# Design review: a nanobody against a DUF971 domain-containing protein

The target was a DUF971 domain-containing protein from Planctomycetota.

Target sequence: MTPSRLVGTADGLTLEWPDGQRGTVTWKTLRDRCPCAVCRVARAETTPLPDLPVLSLAEARPLRATAMNPVGNYAYQVDFNDGHRSGIFPFDLLRQLSVPSVG

Starting nanobody, numbered sequentially along the chain: QVQLQESGGGLVQAGGSLRLSCAASGTKSPLYSMGWYRQAPGKEREFVATIFVHGFELYADSVKGRFTISRDNAKNTVYLQMNSLKPEDTAVYYCAVAKGYRREPDYWGQGTQVTVSS

This is the structural model for those sequences.
Amino acid sequence: MTPSRLVGTADGLTLEWPDGQRGTVTWKTLRDRCPCAVCRVARAETTPLPDLPVLSLAEARPLRATAMNPVGNYAYQVDFNDGHRSGIFPFDLLRQLSVPSVG
Amino acid sequence: QVQLQESGGGLVQAGGSLRLSCAASGTKSPLYSMGWYRQAPGKEREFVATIFVHGFELYADSVKGRFTISRDNAKNTVYLQMNSLKPEDTAVYYCAVAKGYRREPDYWGQGTQVTVSS
């Protein structure tokens, strides 16, 4: 099922689907669950560190997408503001990772 | 080479609506991204919204739910529907576009003033 609408804010991605469902996913969740080969290897090699906020002294730079591009008719490629762009997210993965939103 | 013609700015009461338009000329191909930035007096220019050629929409948090961006690829024109306007939306609004798949705008309009009065 192909998303009917993709809307991004600084907080995350909202997906609308042809069956009328809506869901949201944070950019952090997408980045942490990026399915590219490099990210899969990195997750398998270490235990995650405790979740701590990381802020620069001058300015917070929260993770966000700067672009999304379709790949075939099955996925979107996502550009993140940390320079990571090798993630290709199939539509079913996007739906799996999203949390149904209360409109 | 790309030339941008903005329209739709003006004076509006708080709670009102305006629709901005920006037509791009000087290219026959659809632009990769088209969007809007704004600058209020004494503040840095800030991102408002962008829409990509394939339909992905990005919004600043300050405008989500109130502003809607759209585009007509055949006319190379981007629109910003601004609803529920607040005095803090008062700014010069700049059309900004990227010709290729760069994330930063290549071309900027001259700006159109939006003033929201109470």

All structures and binding outcomes here were predicted, not measured.

## Ser33 to Arg and Leu58 to Tyr

The first candidate changed Ser33 to Arg in CDR1 and Leu58 to Tyr in CDR2, and predicted binding was much weaker. Leu58 had rested against target Gly8 and Thr66. The tyrosine lay against target Gly8 and Thr9 and hydrogen-bonded to the backbone of Thr9 and Ala10. Position 33 made no stable contact in either form, and binder Tyr32 lost its packing against target Asn69. These changes did not readily explain so large a drop. The starting sequence remained the working design.

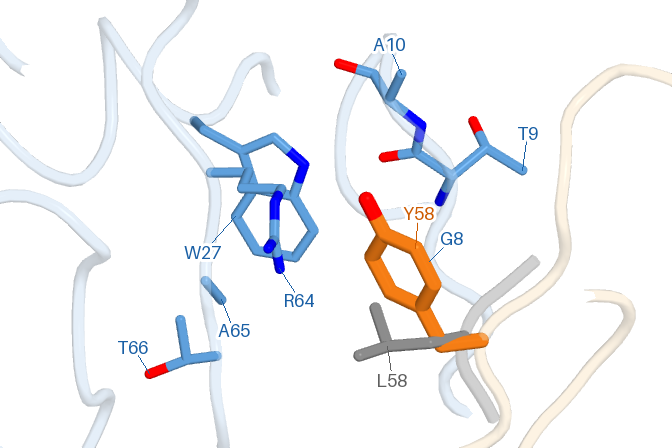
Leu58 to Tyr, with the old side chain gray, the new one orange, and target residues including Gly8, Thr9 and Ala10 blue. Throughout, dashed lines are the polar contacts of just the one model drawn; the text follows the consensus of the predictions, so the two can differ.

## Glu57 to Tyr, Leu58 to Gln and Arg103 to Tyr

Changing Glu57 to Tyr, Leu58 to Gln and Arg103 to Tyr greatly reduced predicted binding. The candidate could not be placed reliably on the target. Glu57 had formed a salt bridge with target Arg5 and backbone hydrogen bonds with Leu6 and Gly8 in the same strand. Losing the charge pair and the Leu58 packing may have outweighed any relief from removing Arg103, in CDR3, from beside the positive target Arg85.

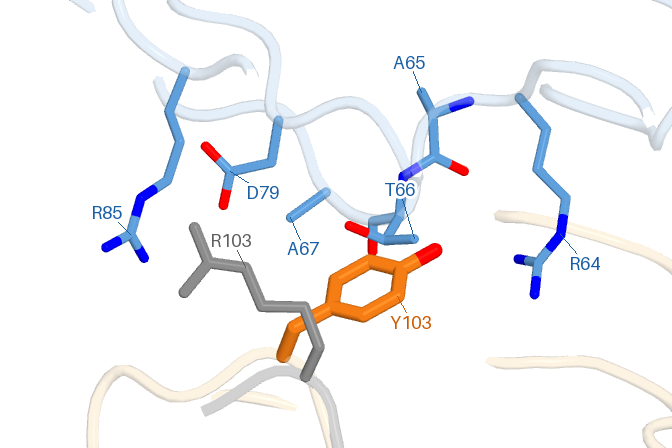
Arg103 to Tyr, overlaid on the working design's pose, near target Thr66, Asp79 and Arg85.

## Phe56 to Thr and Leu58 to Ala

With Phe56 to Thr and Leu58 to Ala, predicted binding was far weaker. No dependable pose emerged. The Phe56 ring had spanned target Leu6, Gly8, Ala67 and Met68, so shrinking both CDR2 side chains probably removed too much nonpolar surface.

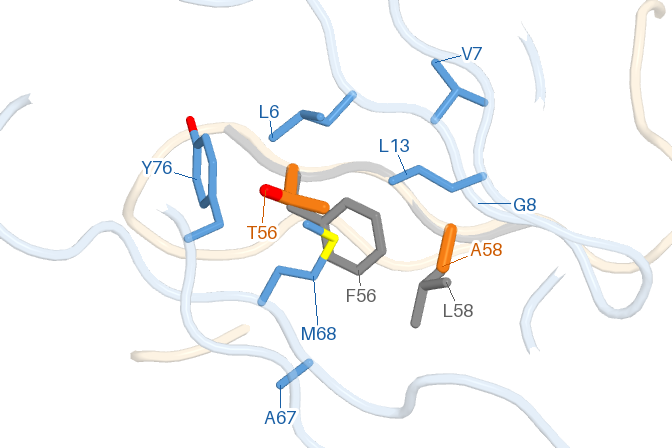
Phe56 to Thr and Leu58 to Ala, overlaid on the working design's pose, near target Leu6, Gly8 and Met68.

## Tyr32 to Arg, Phe52 to Tyr and Gly100 to Glu

Together, Tyr32 to Arg, Phe52 to Tyr and Gly100 to Glu sharply reduced predicted binding. Tyr32 in CDR1 had hydrogen-bonded to target Asn69, Phe52 in CDR2 had leaned on target Ala67, and Gly100 in CDR3 had no regular partner. The new pose was too uncertain to show which substitution mattered.

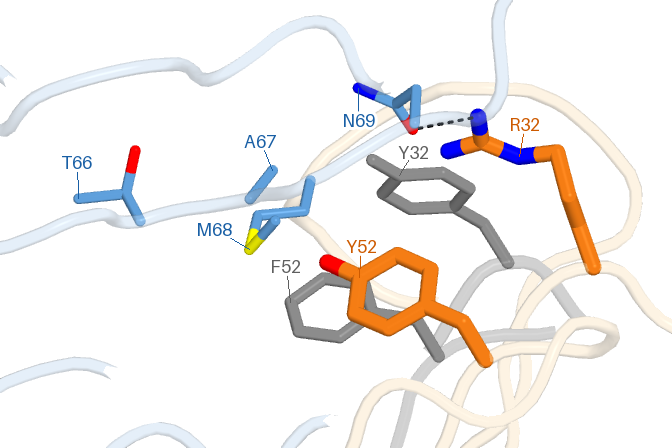
Phe52 to Tyr and Tyr32 to Arg beside target Thr66 through Asn69.

## Phe52 to Tyr and Phe56 to Met

Pairing Phe52 to Tyr with Phe56 to Met made predicted binding much weaker. Both phenylalanines had touched target Ala67, and their replacements gave no trustworthy pose. An added hydroxyl and a flexible chain in place of a flat ring may have suited this nonpolar patch poorly.

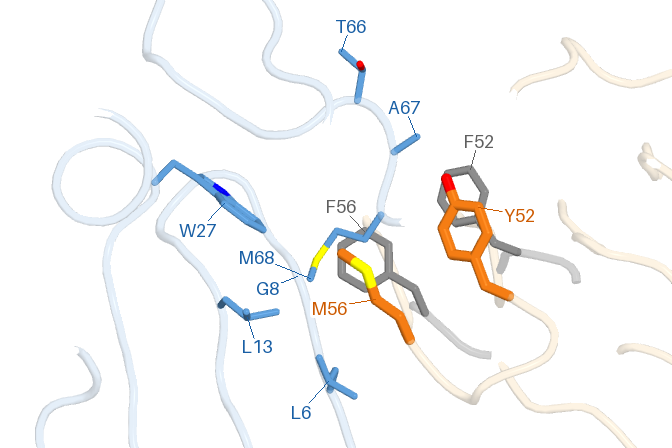
Phe56 to Met and Phe52 to Tyr near target Leu6, Ala67 and Met68.

## Phe56 to Leu and Tyr59 to Leu

For Phe56 to Leu with Tyr59 to Leu, predicted binding was greatly reduced. Tyr59 had covered target Val7 while its backbone bonded to Gly8. Leucine kept both positions hydrophobic, which suggested that ring size or shape mattered, although the complex was too uncertain to confirm this.

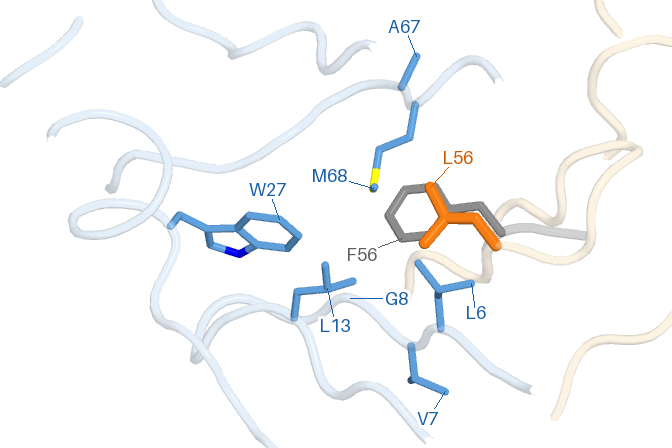
Phe56 to Leu among target Leu6, Leu13, Trp27 and Met68.

## Phe52 to Met, Leu58 to Tyr and Tyr101 to Lys

Combining Phe52 to Met, Leu58 to Tyr and Tyr101 to Lys improved predicted binding. Tyr58 reached beyond the leucine's footprint, meeting target Gly8, Thr9, Trp27 and Arg64 and hydrogen-bonding to the Ala10 backbone. Binder Phe56 gained contact with target Trp27 and Ala65. Met52 gave up target Ala67 and only grazed Thr66, while Lys101 replaced an unengaged tyrosine with a positive charge near target Arg85.

Broader aromatic packing was a plausible source of the gain. Since Tyr58 had also appeared in the first candidate, its value seemed to depend on the accompanying substitutions. This became the working design.

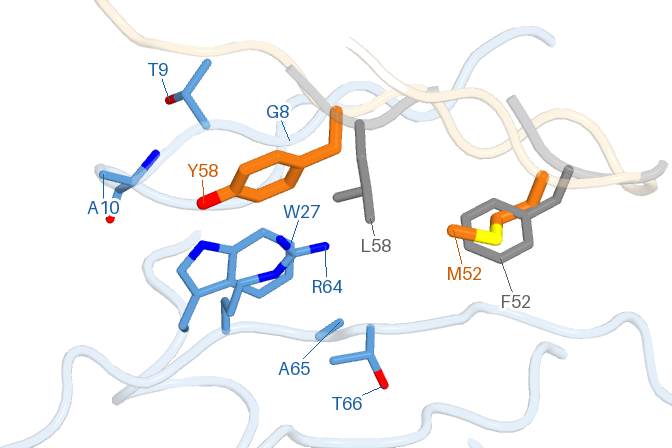
Leu58 to Tyr and Phe52 to Met near target Ala10, Trp27, Arg64 and Thr66.

## Tyr58 to Gln and Lys101 to His

After Tyr58 to Gln and Lys101 to His, predicted binding was far weaker. Gln58 hydrogen-bonded to target Arg64 but reproduced none of the ring's packing. His101 only brushed target Arg85, and any easing of repulsion there apparently could not compensate.

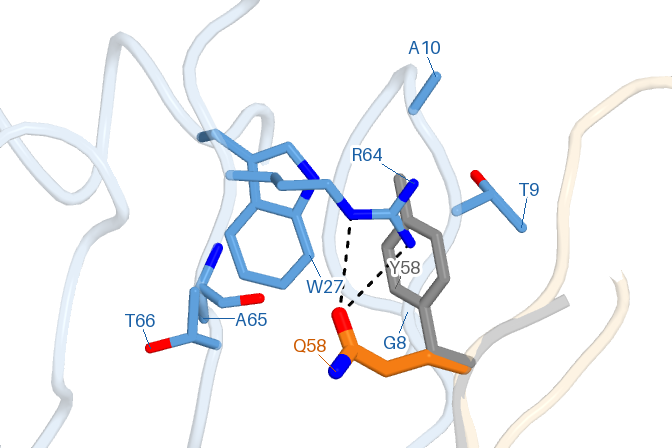
Tyr58 to Gln near target Gly8, Trp27 and Arg64.

## Tyr32 to Arg and Tyr58 to Leu

Changing Tyr32 to Arg and Tyr58 to Leu reduced predicted binding. Arg32 preserved a hydrogen bond to target Asn69. Leu58 kept only target Gly8 among the tyrosine's partners, and binder Phe56 lost target Ala65, making thinner CDR2 packing the likelier cause.

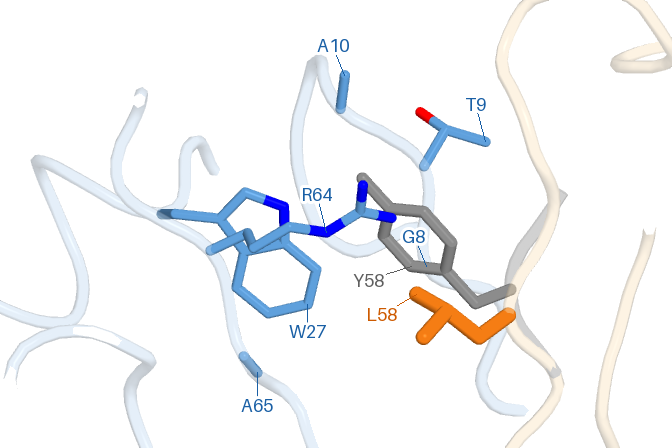
Tyr58 to Leu near target Gly8, Thr9 and Trp27.

## Glu57 to Met and Lys101 to Gln

The candidate with Glu57 to Met and Lys101 to Gln had much weaker predicted binding. It found no reliable placement. Methionine could in principle make the same backbone bonds as glutamate, but not the salt bridge to target Arg5. That pointed to the acidic side chain as important, although Lys101, near target Arg85, had changed too.

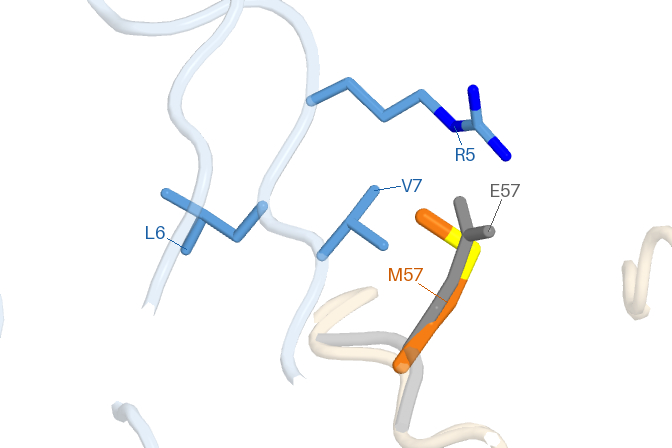
Glu57 to Met, overlaid on the working design's pose, beside target Arg5, Leu6 and Val7.

## Tyr58 to Gln and Arg103 to Trp

With Tyr58 to Gln and Arg103 to Trp, predicted binding was reduced. Trp103 maintained contact with target Thr66 and removed a positive charge from near target Arg61. Gln58 again traded broad packing for a hydrogen bond to target Arg64, probably at a net cost.

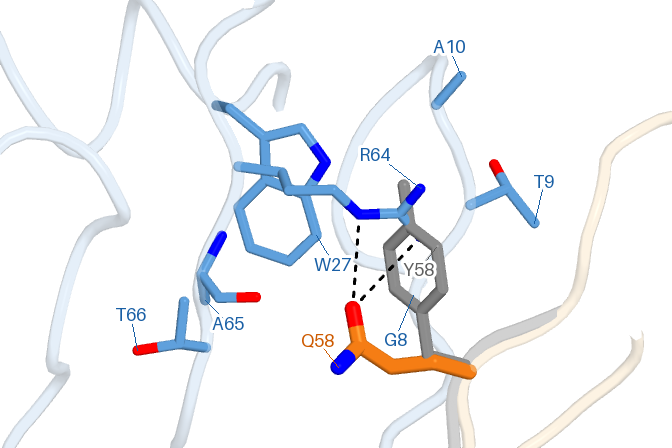
Tyr58 to Gln beside target Ala10, Arg64 and Thr66.

## Phe56 to Leu and Tyr59 to Met

The substitutions Phe56 to Leu and Tyr59 to Met left predicted binding far weaker. Leu56 retained target Leu6, Ala65 and Met68 but lost Gly8, Leu13, Trp27 and Ala67. Met59 lost both the packing against target Val7 and the backbone bond to Gly8. New polar contacts, including a salt bridge from binder Lys101 to target Asp79, apparently could not replace that fit.

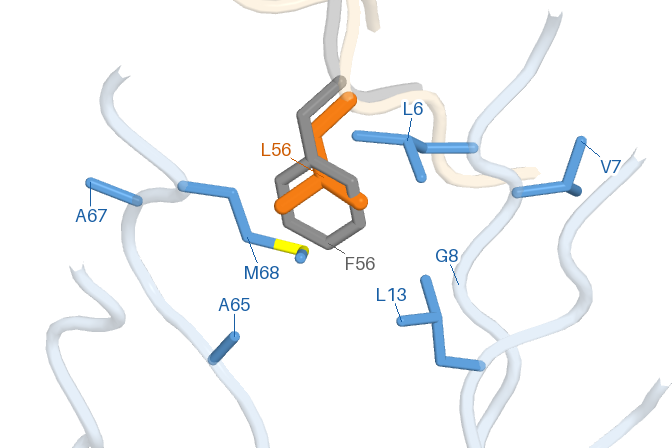
Phe56 to Leu near target Leu6, Ala65 and Met68.

## Ser33 to Arg and Lys99 to Glu

Introducing Ser33 to Arg and Lys99 to Glu made predicted binding stronger. Unlike serine, or the arginine in the first candidate, Arg33 hydrogen-bonded to the backbone of target Thr66. Binder Met52 settled against target Ala67, and Tyr58 added a bond to the target Thr9 backbone. Binder Lys101 and Arg103 no longer sat near target Arg85 and Arg61. Position 99 had no lasting contact before or after, so any contribution was presumably indirect. Both substitutions entered the working design.

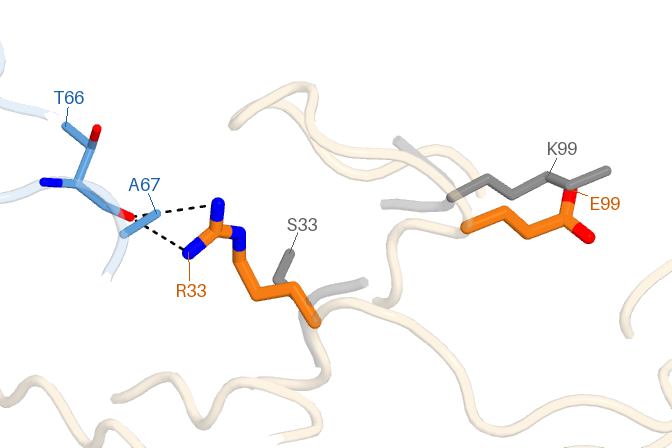
Ser33 to Arg and Lys99 to Glu, shown with target Thr66 and Ala67.

## Tyr32 to Arg and Phe56 to Leu

Tyr32 to Arg combined with Phe56 to Leu greatly reduced predicted binding. Arg32 exchanged the hydrogen bond to target Asn69 for a salt bridge with Asp79. Leu56 again reached only target Leu6, Ala65 and Met68, and the contacts just gained by binder Arg33, Met52 and Tyr58 disappeared. The phenylalanine may therefore have helped seat its neighbours.

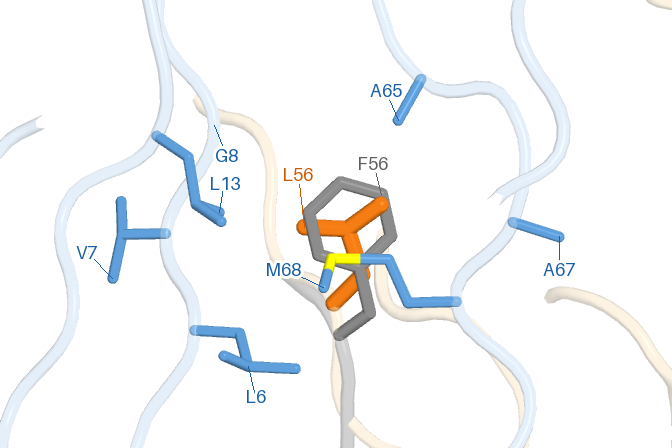
Phe56 to Leu among target Leu6, Leu13, Ala65 and Met68.

## Gly55 to Phe and Ala98 to Trp

With Gly55 to Phe and Ala98 to Trp, predicted binding was improved. Direct contacts did not explain this: position 55 in CDR2 still only skimmed target Leu6, and position 98 in CDR3 remained without a stable partner. Elsewhere, binder Lys101 gained a salt bridge to target Asp79, although the like-charge pairings with target Arg85 and Arg61 returned. Binder Tyr32 and Arg103 also lost their respective contacts with target Asn69 and Thr66. The bulky residues may have reshaped the loops, and both were carried forward.

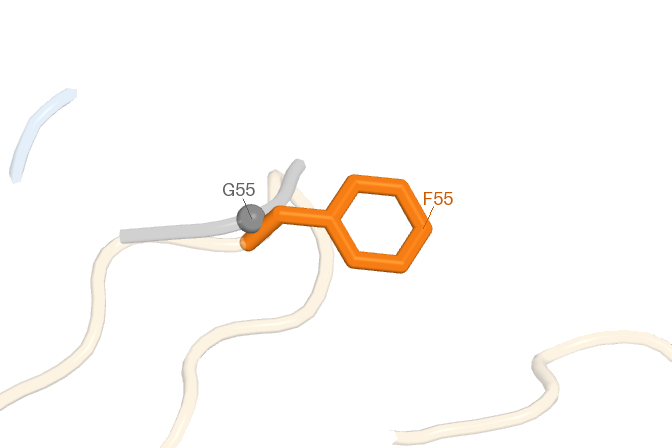
Gly55 to Phe, with no target residue near enough to be drawn.

## Arg33 to Ala and Glu57 to His

Changing Arg33 to Ala and Glu57 to His gave much weaker predicted binding. The pose became uncertain. Alanine could not supply the arginine's hydrogen bond to target Thr66, and histidine offered no negative charge to target Arg5. Either loss could have contributed.

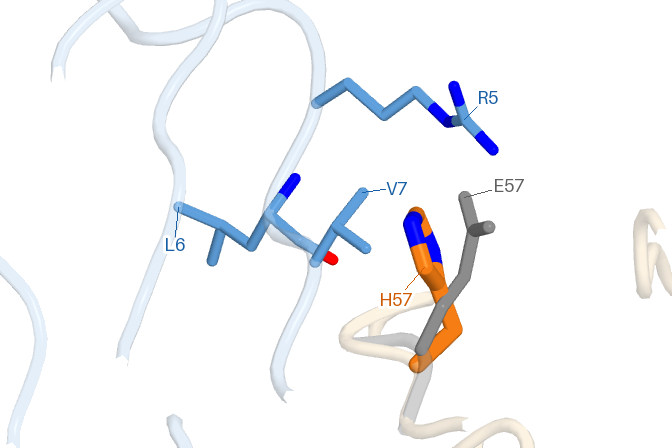
Glu57 to His, overlaid on the working design's pose, beside target Arg5, Leu6 and Val7.

## Tyr58 to Leu and Lys101 to Gly

Tyr58 to Leu together with Lys101 to Gly reduced predicted binding. Leu58 touched target Gly8 and Thr66 but lacked the tyrosine's hydrogen bonds and its reach to Trp27 and Arg64. Gly101 removed the charge near target Arg85, but also the salt bridge to Asp79. The working design stayed as it was.

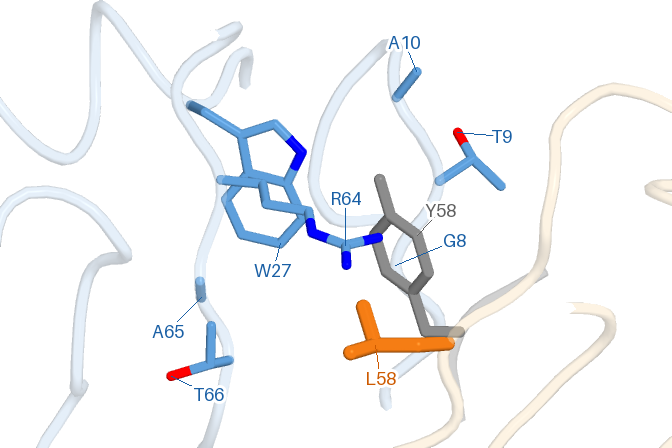
Tyr58 to Leu near target Gly8, Trp27, Arg64 and Thr66.

## The final design

The best design was the candidate that added Gly55 to Phe and Ala98 to Trp. It also carried Ser33 to Arg, Phe52 to Met, Leu58 to Tyr, Lys99 to Glu and Tyr101 to Lys. Its predicted binding was far stronger than that of the starting nanobody, and its interface was modelled with confidence.

Final sequence: QVQLQESGGGLVQAGGSLRLSCAASGTKSPLYRMGWYRQAPGKEREFVATIMVHFFEYYADSVKGRFTISRDNAKNTVYLQMNSLKPEDTAVYYCAVWEGKRREPDYWGQGTQVTVSS

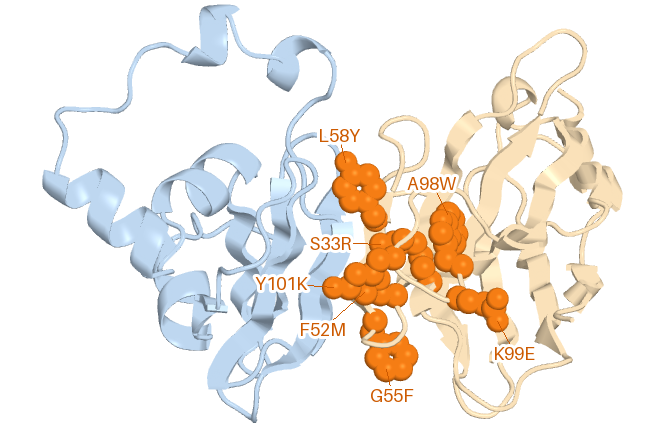
The final complex, with the target pale blue, the binder pale orange and the side chains that differ from the start as orange spheres.

## What the predictions favored

The predictions favored an interface carried by binder positions 56 to 59, with backbone hydrogen bonds to the target strand at Leu6 and Gly8. Position 56 did best as phenylalanine, filling the hydrophobic patch around target Leu6, Leu13, Trp27 and Met68. Position 57 called for glutamate opposite target Arg5. Once binder Met52 was present, position 58 was best served by tyrosine, which combined packing against target Trp27 and Arg64 with hydrogen bonds to the Thr9 and Ala10 backbone. Binder Tyr59 covered target Val7, though it was only ever changed alongside Phe56.

Around this core, the best design placed Arg33 at the target Thr66 backbone, Met52 against target Ala67 and His54 against target Pro70. Binder Lys64 and Lys101 paired with target Asp11 and Asp79.

The predictions argued against smaller, nonaromatic residues at binder positions 56 and 58, and against removing the negative charge at 57. Neither adding peripheral salt bridges nor removing like-charge pairs rescued candidates that gave up those features. Because substitutions always came in groups, these preferences were inferred from recurring patterns, with no single change tested alone.